# A nanobody against the bactofilin CcmA

## The starting interface

The starting design was a 115-residue nanobody that sat against strands near the C-terminus of CcmA, a bactofilin from Paracoccaceae.

Target sequence, possibly one domain of the protein: MSNSSPAGKSVLASDLKITGDIVSKGSIEVMGEIDGSITADSVIVSHEGNVKGTIAAKTVDMRGSMNGKVDSGTLTLRSAAQVTAEVVYTTLSIESGAQVEGSFKIKKA

Starting nanobody: EVQLVESGGGLVQAGESLRLSCAASGSIPGILEMGWYRQPPGKQREGVAAIVLEENRAYAESVKGRFAISKANAKNTVYLQMNSLRPEDTAVYYCKVLVGSVSYWGQGTQVTVSS

The predicted pose of the binder on its target:
């Protein structure tokens, strides 16, 4: 146990389906299907990734599909993103082509 | 390529109102977000209000119910109506416009609320 442990990167492969809660102190890349919650320092939802439920992270890079709630510090919505969610963010970046249906709320850092 | 013209700041007393405006000029094919951030004295810049993807309005909790954001699509202009101003609203207010993947920021306008 050190003052500064390296945070891991977990890649959830495209053929993976998980129902449940995923907790990490590091980063998670979702290429498969998740039905549940993800809590991490950073989350990437790849273009083939599909999350139904909740994402909570300091940074979220959304390239794929999301249904539910996103609670993020820095949120980036890439051009292929398809989001139906309540979106809570501190800083937002959007690429042209991203589609979002739902609500937006600004939170303090 | 994108220029922002901010106006409407100034000095007011607590309880009074101000209206900020920010016009984006140039050839702008699509604006994905327009809104306002502020930097209070000695603090980090924080989000205030934004219009995201045409019609979605977002507010910080501290201004909800007192501030209202609106836009004039034909002019690429966003307005911030600031009612019931408090000394805590004192800050430099910056317009932000997101076009494609690039954020443009105004030069800032000072809003000072005296008690």
């Amino acid at each position: 146990m050190s003052n500064s442990s390296p945070a891991g990167k977990s890649v959830l492969a495209s053929d993976l389906k998980i129902t449940g809660d995923i907790v990490s102190k590091g980063s998670i890349e979702v290429m498969g299907e998740i039905d549940g919650s993800i809590t991490a320092d950073s989350v990437i939802v790849s273009h083939e990734g599909n999350v139904k439920g909740t994402i909570a992270a300091k940074t979220v890079d959304m390239r794929g599909s999301m249904n539910g709630k996103v609670d993020s510090g820095t949120l980036t919505l890439r051009s292929a993103a398809q989001v139906t969610a309540e979106v809570v963010y501190t800083t937002l970046s959007i690429e042209s082509g991203a589609q979002v249906e739902g609500s937006f709320k600004i939170k303090k850092a | 390529e994108v220029q922002l013209v901010e106006s409407g700041g100034g000095l007011v007393q607590a309880g009074e109102s101000l209206r900020l405006s920010c016009a984006a000029s140039g050839s702008i094919p699509g604006i994905l977000e327009m809104g306002w951030y502020r930097q209070p004295p000695g603090k980090q810049r924080e989000g205030v209000a934004a219009i995201v993807l045409e019609e979605n309005r977002a507010y910080a909790e501290s201004v909800k119910g007192r501030f209202a954001i609106s836009k004039a699509n034909a002019k690429n202009t966003v307005y911030l109506q600031m009612n019931s101003l408090r000394p805590e609203d004192t800050a430099v207010y910056y317009c932000k416009v997101l076009v494609g993947s690039v954020s443009y920021w105004g030069q800032g306008t000072q809003v000072t609320v005296s008690s």

Residues are numbered sequentially along each chain, without an antibody scheme. All structures and changes in binding described here were computed, not measured.

The contact was largely hydrophobic and centred on CDR2. Binder Val52 lay against target Leu92 and Phe104, Leu53 against Ile94 and Val100, Asn56 against Phe104, and Ala58 against Tyr89, Phe104 and Ile106. From CDR1, Leu32 reached target Ile94 and Glu95, while Leu98 of CDR3 met Ser93 and Ile94. Each candidate was made by substitutions in the binder and compared with its parent, the incumbent, meaning the best design so far.

## The CDR loops over Ile94 and Phe104

The first candidate, L32R+L53F+G100M, changed both leucines of CDR1 and CDR2 that rested on target Ile94, along with a CDR3 glycine that grazed it. It was predicted to bind much more weakly and had no reliable placement. Added charge and bulk around one hydrophobic residue may have been responsible, but the three effects could not be separated.

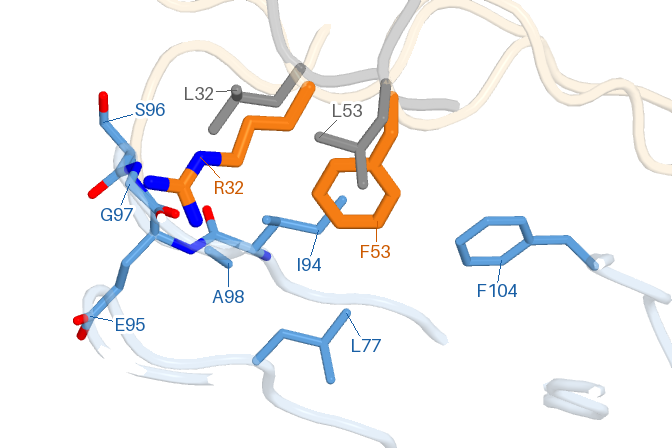
L53F and L32R are overlaid on the incumbent's pose near target Ile94, Glu95 and Phe104, with old side chains gray, new ones orange and target residues blue. Here and below, any dashes link polar atoms that lie close in one sampled model; the text counts only contacts that most of the models share.

N56F put an aromatic ring in place of the asparagine lying on target Phe104. Predicted binding was greatly reduced, and the nanobody found no convincing position. Two aromatic rings often pack well together, and the starting contacts did not explain this result.

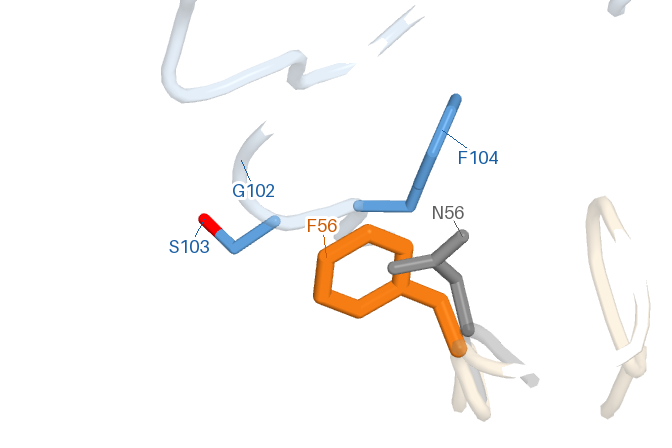
N56F is overlaid on the incumbent's pose beside target Gly102, Ser103 and Phe104.

E55R+N56F+R57T combined that substitution with changes to both neighbours: Glu55, which had no stable contact, and Arg57, which brushed target Phe104. The modelled interaction got much stronger, and this candidate became the incumbent. Arg55 formed a salt bridge with target Glu101 and a hydrogen bond to the backbone of Val100. Phe56 spread across target Val100, Glu101, Gly102 and Phe104, while Thr57 remained peripheral.

Because N56F alone had been harmful, the gain required at least one neighbouring change. Plausibly, exchanging a negative charge near target Glu101 for a positive one secured the loop where the ring could pack, although Arg55 and Thr57 were never tested separately.

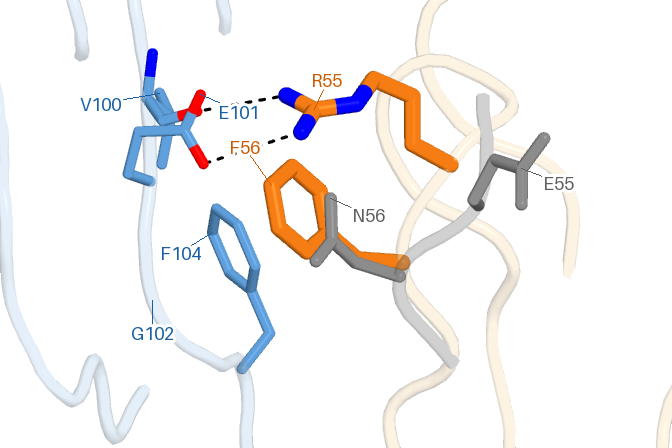
N56F and E55R are shown with target Val100, Glu101, Gly102 and Phe104.

## CDR2 and the hydrophobic strands

L53F, on its own this time, enlarged the leucine resting on target Ile94 and Val100. The candidate was predicted to bind much worse. Phe53 kept those partners and also reached target Leu77, Ala98 and Phe104, so touching more residues did not mean a better fit. The rigid ring may have been accommodated at the expense of the surrounding loop.

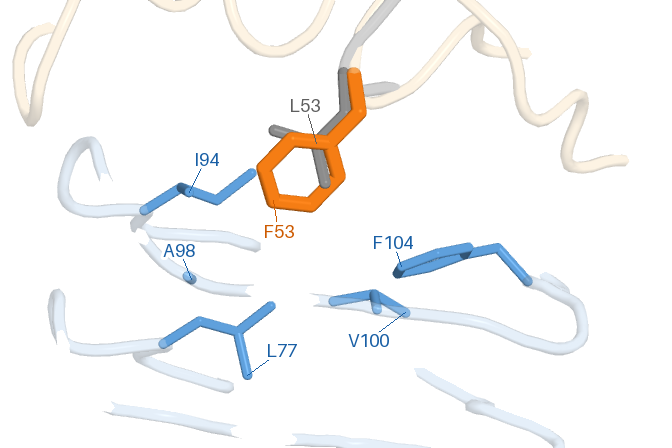
L53F is shown among target Leu77, Ile94, Ala98, Val100 and Phe104.

V52Y+L53F+A58M enlarged three side chains that together covered target Tyr89, Leu92, Ile94, Val100, Phe104 and Ile106. Predicted binding fell sharply, with no dependable model of the complex. Crowding was a reasonable suspicion, but L53F was already costly alone, so little could be concluded about the other two.

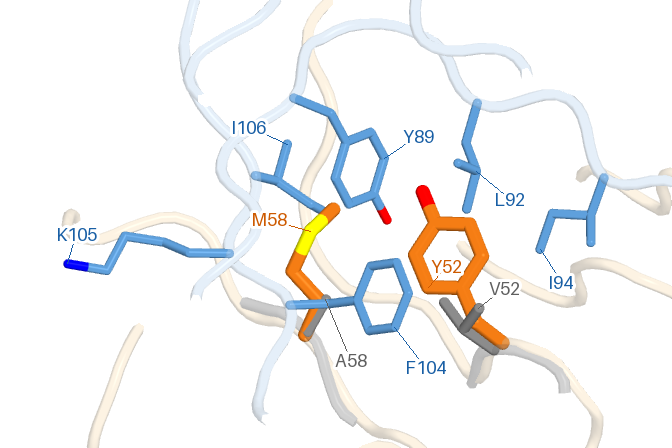
A58M and V52Y are overlaid on the incumbent's pose near target Tyr89, Leu92, Phe104 and Ile106.

F56G removed the side chain lying across target Val100, Glu101, Gly102 and Phe104. The modelled interaction got much weaker, and no clear binding position emerged. Glycine offers no side chain for packing and makes a loop more flexible, and either effect could have contributed.

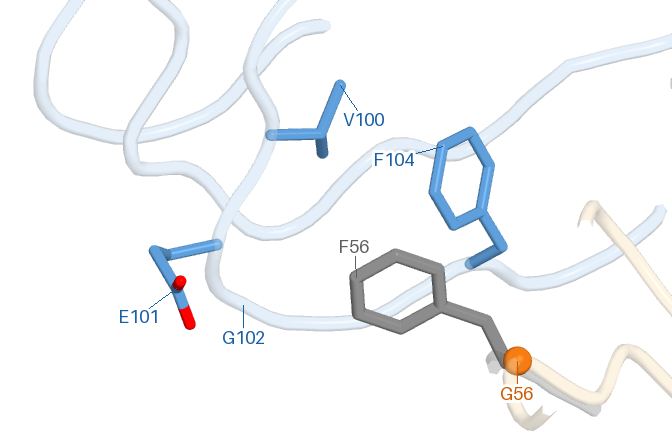
F56G is overlaid on the incumbent's pose opposite target Val100, Glu101, Gly102 and Phe104.

V52L added one carbon to the valine touching target Leu92 and Phe104. This candidate was predicted to bind more weakly. Leu52 gained target Tyr89, but binder Leu32 lost its contact with Ile94, and binder Leu98 lost Ser93. Leucine branches farther from the backbone than valine, and that shape may have nudged the other loops away from the target.

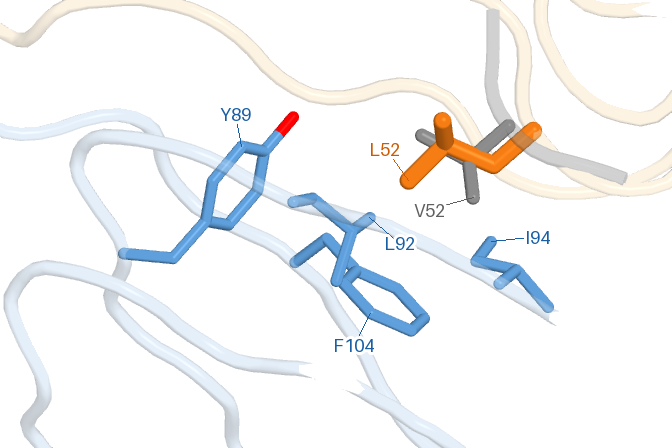
V52L is shown with target Tyr89, Leu92, Ile94 and Phe104.

## The surface from Tyr89 to Ile106

L53D+Y59T+L98Y altered the leucine on target Ile94 and Val100, a tyrosine whose backbone hydrogen-bonded to that of target Ile106, and the CDR3 leucine on Ser93. Predicted binding was much reduced, and the binder could not be placed with confidence. Burying an aspartate against hydrocarbon is generally costly, which made L53D a suspect, though it was not tested alone.

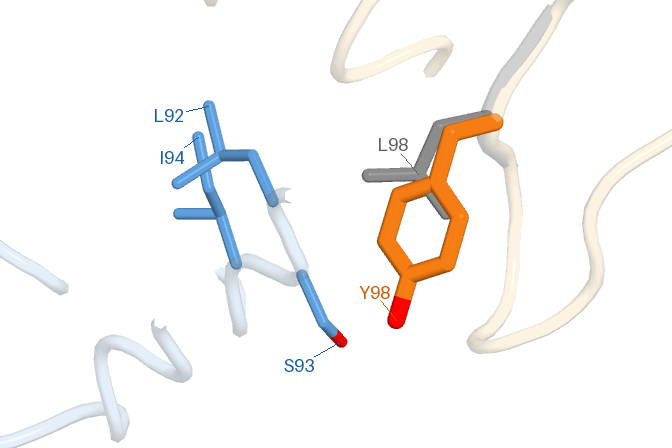
L98Y is overlaid on the incumbent's pose beside target Leu92, Ser93 and Ile94.

F56A cut the ring covering target Val100 to Gly102 and Phe104 down to a methyl group. The candidate was predicted to bind worse. It also adopted a different pose, with Ala56 only skimming target Ile18 through Ile22. Alanine lacks glycine's unusual flexibility, so the two results together suggested that the ring itself helped hold this incumbent at its site.

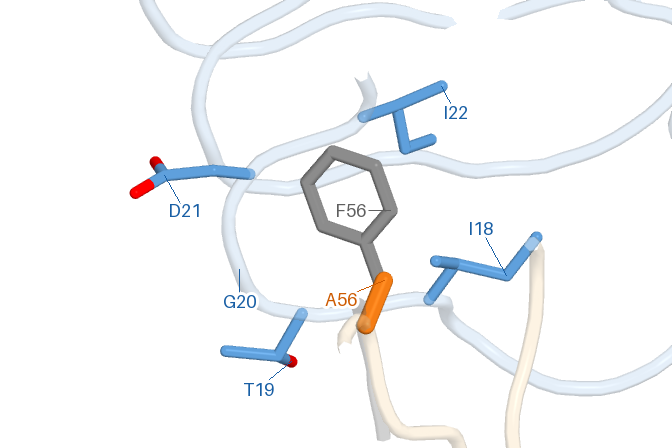
F56A is shown near target Ile18 through Ile22, with the old binder overlaid on the new pose.

F56L+Y59N+L98E replaced the same ring, the tyrosine paired with target Ile106 and the leucine against target Ser93. The modelled interaction weakened greatly, leaving no trustworthy pose. Leucine may have been a poor substitute for a flat ring, but the two polar substitutions could equally have caused the loss.

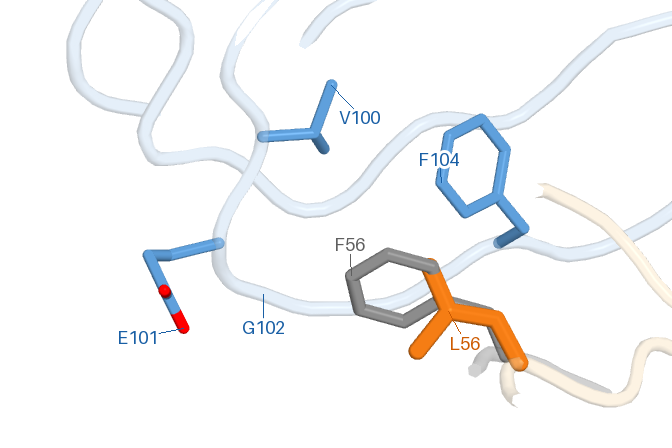
F56L is overlaid on the incumbent's pose by target Val100, Glu101, Gly102 and Phe104.

V52L+F56T+Y59W changed two residues that shared target Phe104, plus the backbone partner of target Ile106. It was predicted to bind far more weakly, and its position was unresolved. V52L and removal of the Phe56 ring had each been unfavourable before, so the result said little about tryptophan at position 59.

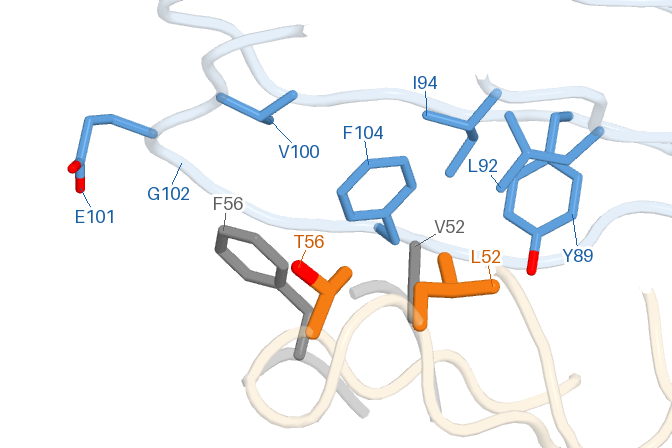
F56T and V52L are overlaid on the incumbent's pose near target Tyr89, Leu92, Val100 and Phe104.

V52I lengthened one branch of the valine against target Leu92 and Phe104. Predicted binding was improved, and the candidate became the incumbent. Ile52 kept both partners and added target Tyr89, without the losses elsewhere seen with leucine. Isoleucine and leucine have the same mass, but isoleucine shares valine's branching at the beta carbon. It probably preserved the original fit while filling a little more space.

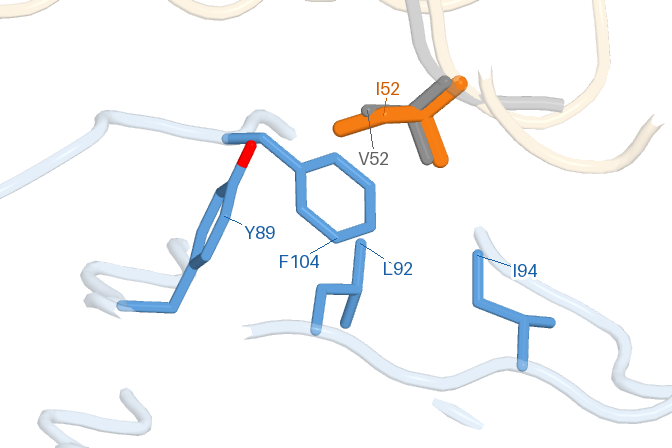
V52I is shown with target Tyr89, Leu92, Ile94 and Phe104.

## CDR1 and the neighbouring CDR2

E33F+R55L+F56R changed a glutamate in slight contact with target Tyr89 and Leu92, the arginine paired with target Glu101, and the adjacent ring. The candidate was predicted to bind much worse and gave no credible pose. Leucine can make neither of Arg55's polar bonds, and moving the positive charge to position 56 sacrificed the ring. Any of the three substitutions could have mattered.

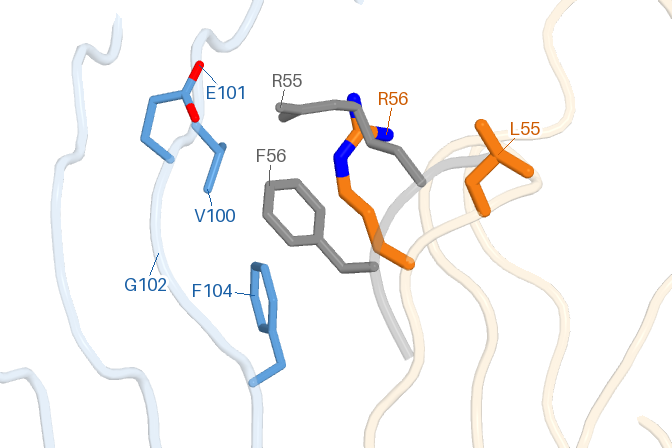
F56R and R55L are overlaid on the incumbent's pose at target Val100, Glu101, Gly102 and Phe104.

E33M made that glutamate, on the fringe of target Tyr89 and Leu92, uncharged and hydrophobic. Predicted binding dropped steeply, and the complex had no well-defined arrangement. Methionine might have seemed suited to such neighbours, and the faint contacts of Glu33 did not account for the loss.

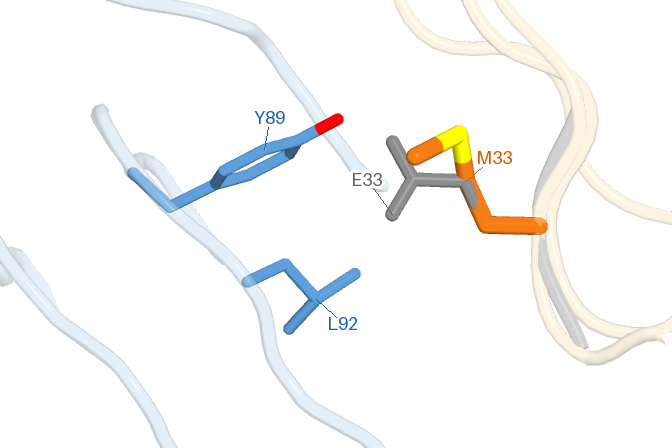
E33M is overlaid on the incumbent's pose near target Tyr89 and Leu92.

I52Y+L53I+Y59H replaced the isoleucine on target Tyr89, Leu92 and Phe104, the leucine on Ile94 and Val100, and the tyrosine alongside Ile106. The modelled interaction became far weaker, with no secure placement. Tyrosine may have been too large where even leucine had fitted poorly, but it was only ever tried together with other substitutions.

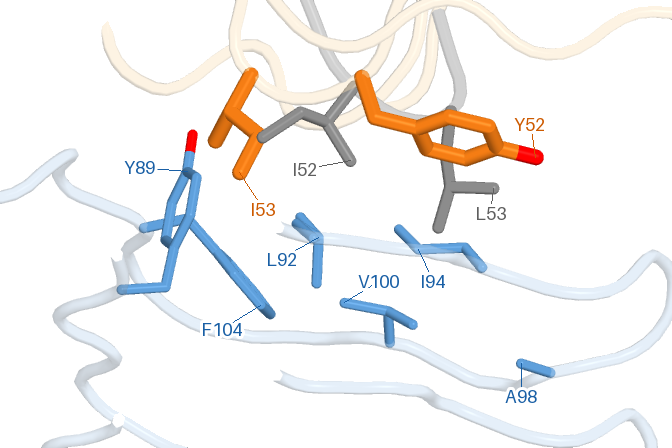
I52Y and L53I are shown with target Tyr89, Leu92, Ile94, Val100 and Phe104.

I28T introduced a small polar side chain at a CDR1 position with no lasting target contact. Predicted binding was essentially unchanged, and the substitution was not kept. Thr28 also stayed clear of the target, which probably explained the tolerance. A hydrogen bond appeared between binder Lys96 and the backbone of target Leu92, without an evident net benefit.

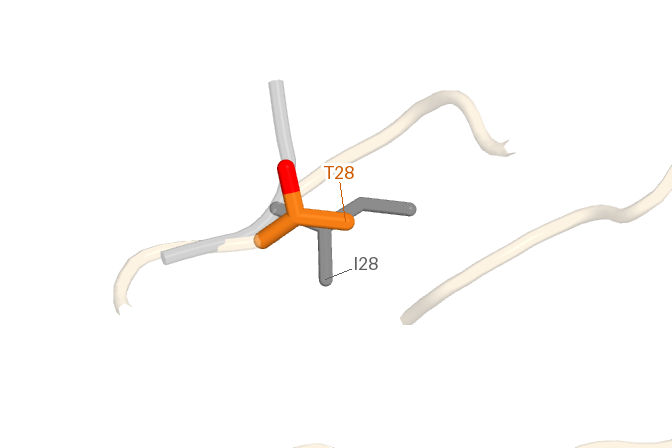
I28T is shown with no target residue close enough to be drawn.

L32K+E33V+F56S changed the leucine on target Ile94 and Glu95, the glutamate near Tyr89 and Leu92, and the ring beside Phe104. This candidate was predicted to bind much more weakly and lacked a reliable pose. Lysine could in principle have paired with target Glu95, but any such benefit was hidden by the combination, which altered two positions already known to be sensitive.

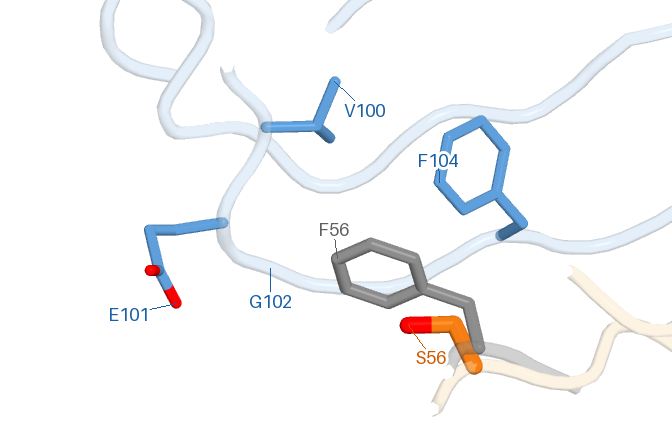
F56S is overlaid on the incumbent's pose facing target Val100, Glu101, Gly102 and Phe104.

E33D kept the negative charge bordering target Tyr89 and Leu92 but shortened the side chain by one carbon. Predicted binding was greatly reduced, and the nanobody again settled into no clear position. Methionine had kept roughly the length and aspartate the charge, yet neither sufficed. Glu33 may have needed both, perhaps to support the binder's own loops, although its target contacts offered no explanation.

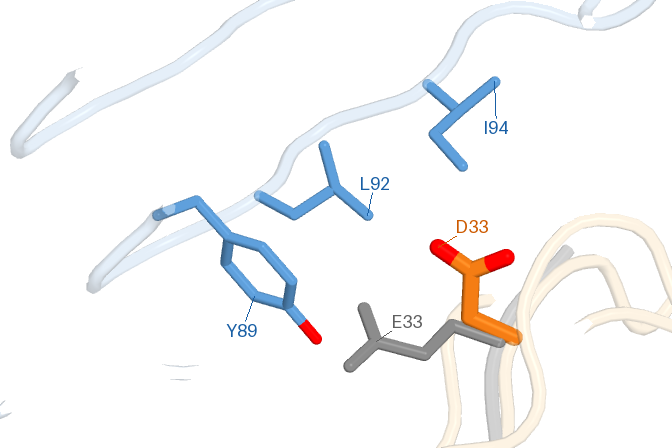
E33D is overlaid on the incumbent's pose near target Tyr89, Leu92 and Ile94.

## What CcmA wants from a binder

The best design carried V52I+E55R+N56F+R57T and was predicted to bind much more tightly than the start, with moderate confidence in its modelled interface.

Final nanobody: EVQLVESGGGLVQAGESLRLSCAASGSIPGILEMGWYRQPPGKQREGVAAIILERFTAYAESVKGRFAISKANAKNTVYLQMNSLRPEDTAVYYCKVLVGSVSYWGQGTQVTVSS

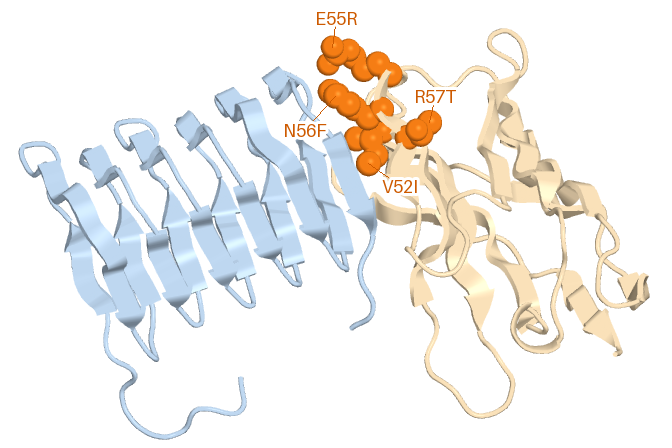
The whole final complex is shown with the target pale blue, the binder pale orange and the side chains that differ from the start as orange spheres.

The predictions favoured closely fitted aliphatic side chains over the target's hydrophobic strands. Binder position 52 did best with beta-branched isoleucine against target Tyr89, Leu92 and Phe104, and position 53 with leucine against Ile94 and Val100. Binder Leu32, Ala58 and Leu98 completed this packing, though none was varied alone.

Around target Val100 to Phe104, the predictions favoured Arg55, Phe56 and Thr57 as a set, with the arginine pairing with Glu101 and the ring providing a broad packing surface. The final model also held a backbone hydrogen bond from binder Tyr59 to target Ile106 and a salt bridge from framework Glu46 to target Lys108, neither tested in isolation.

The predictions argued against leucine at 52, phenylalanine at 53, introducing Phe56 without its neighbours or trimming it once established, and replacing Glu33 despite its slight contact. On this surface, side-chain shape and loop context appeared to matter more than simply reaching additional target residues.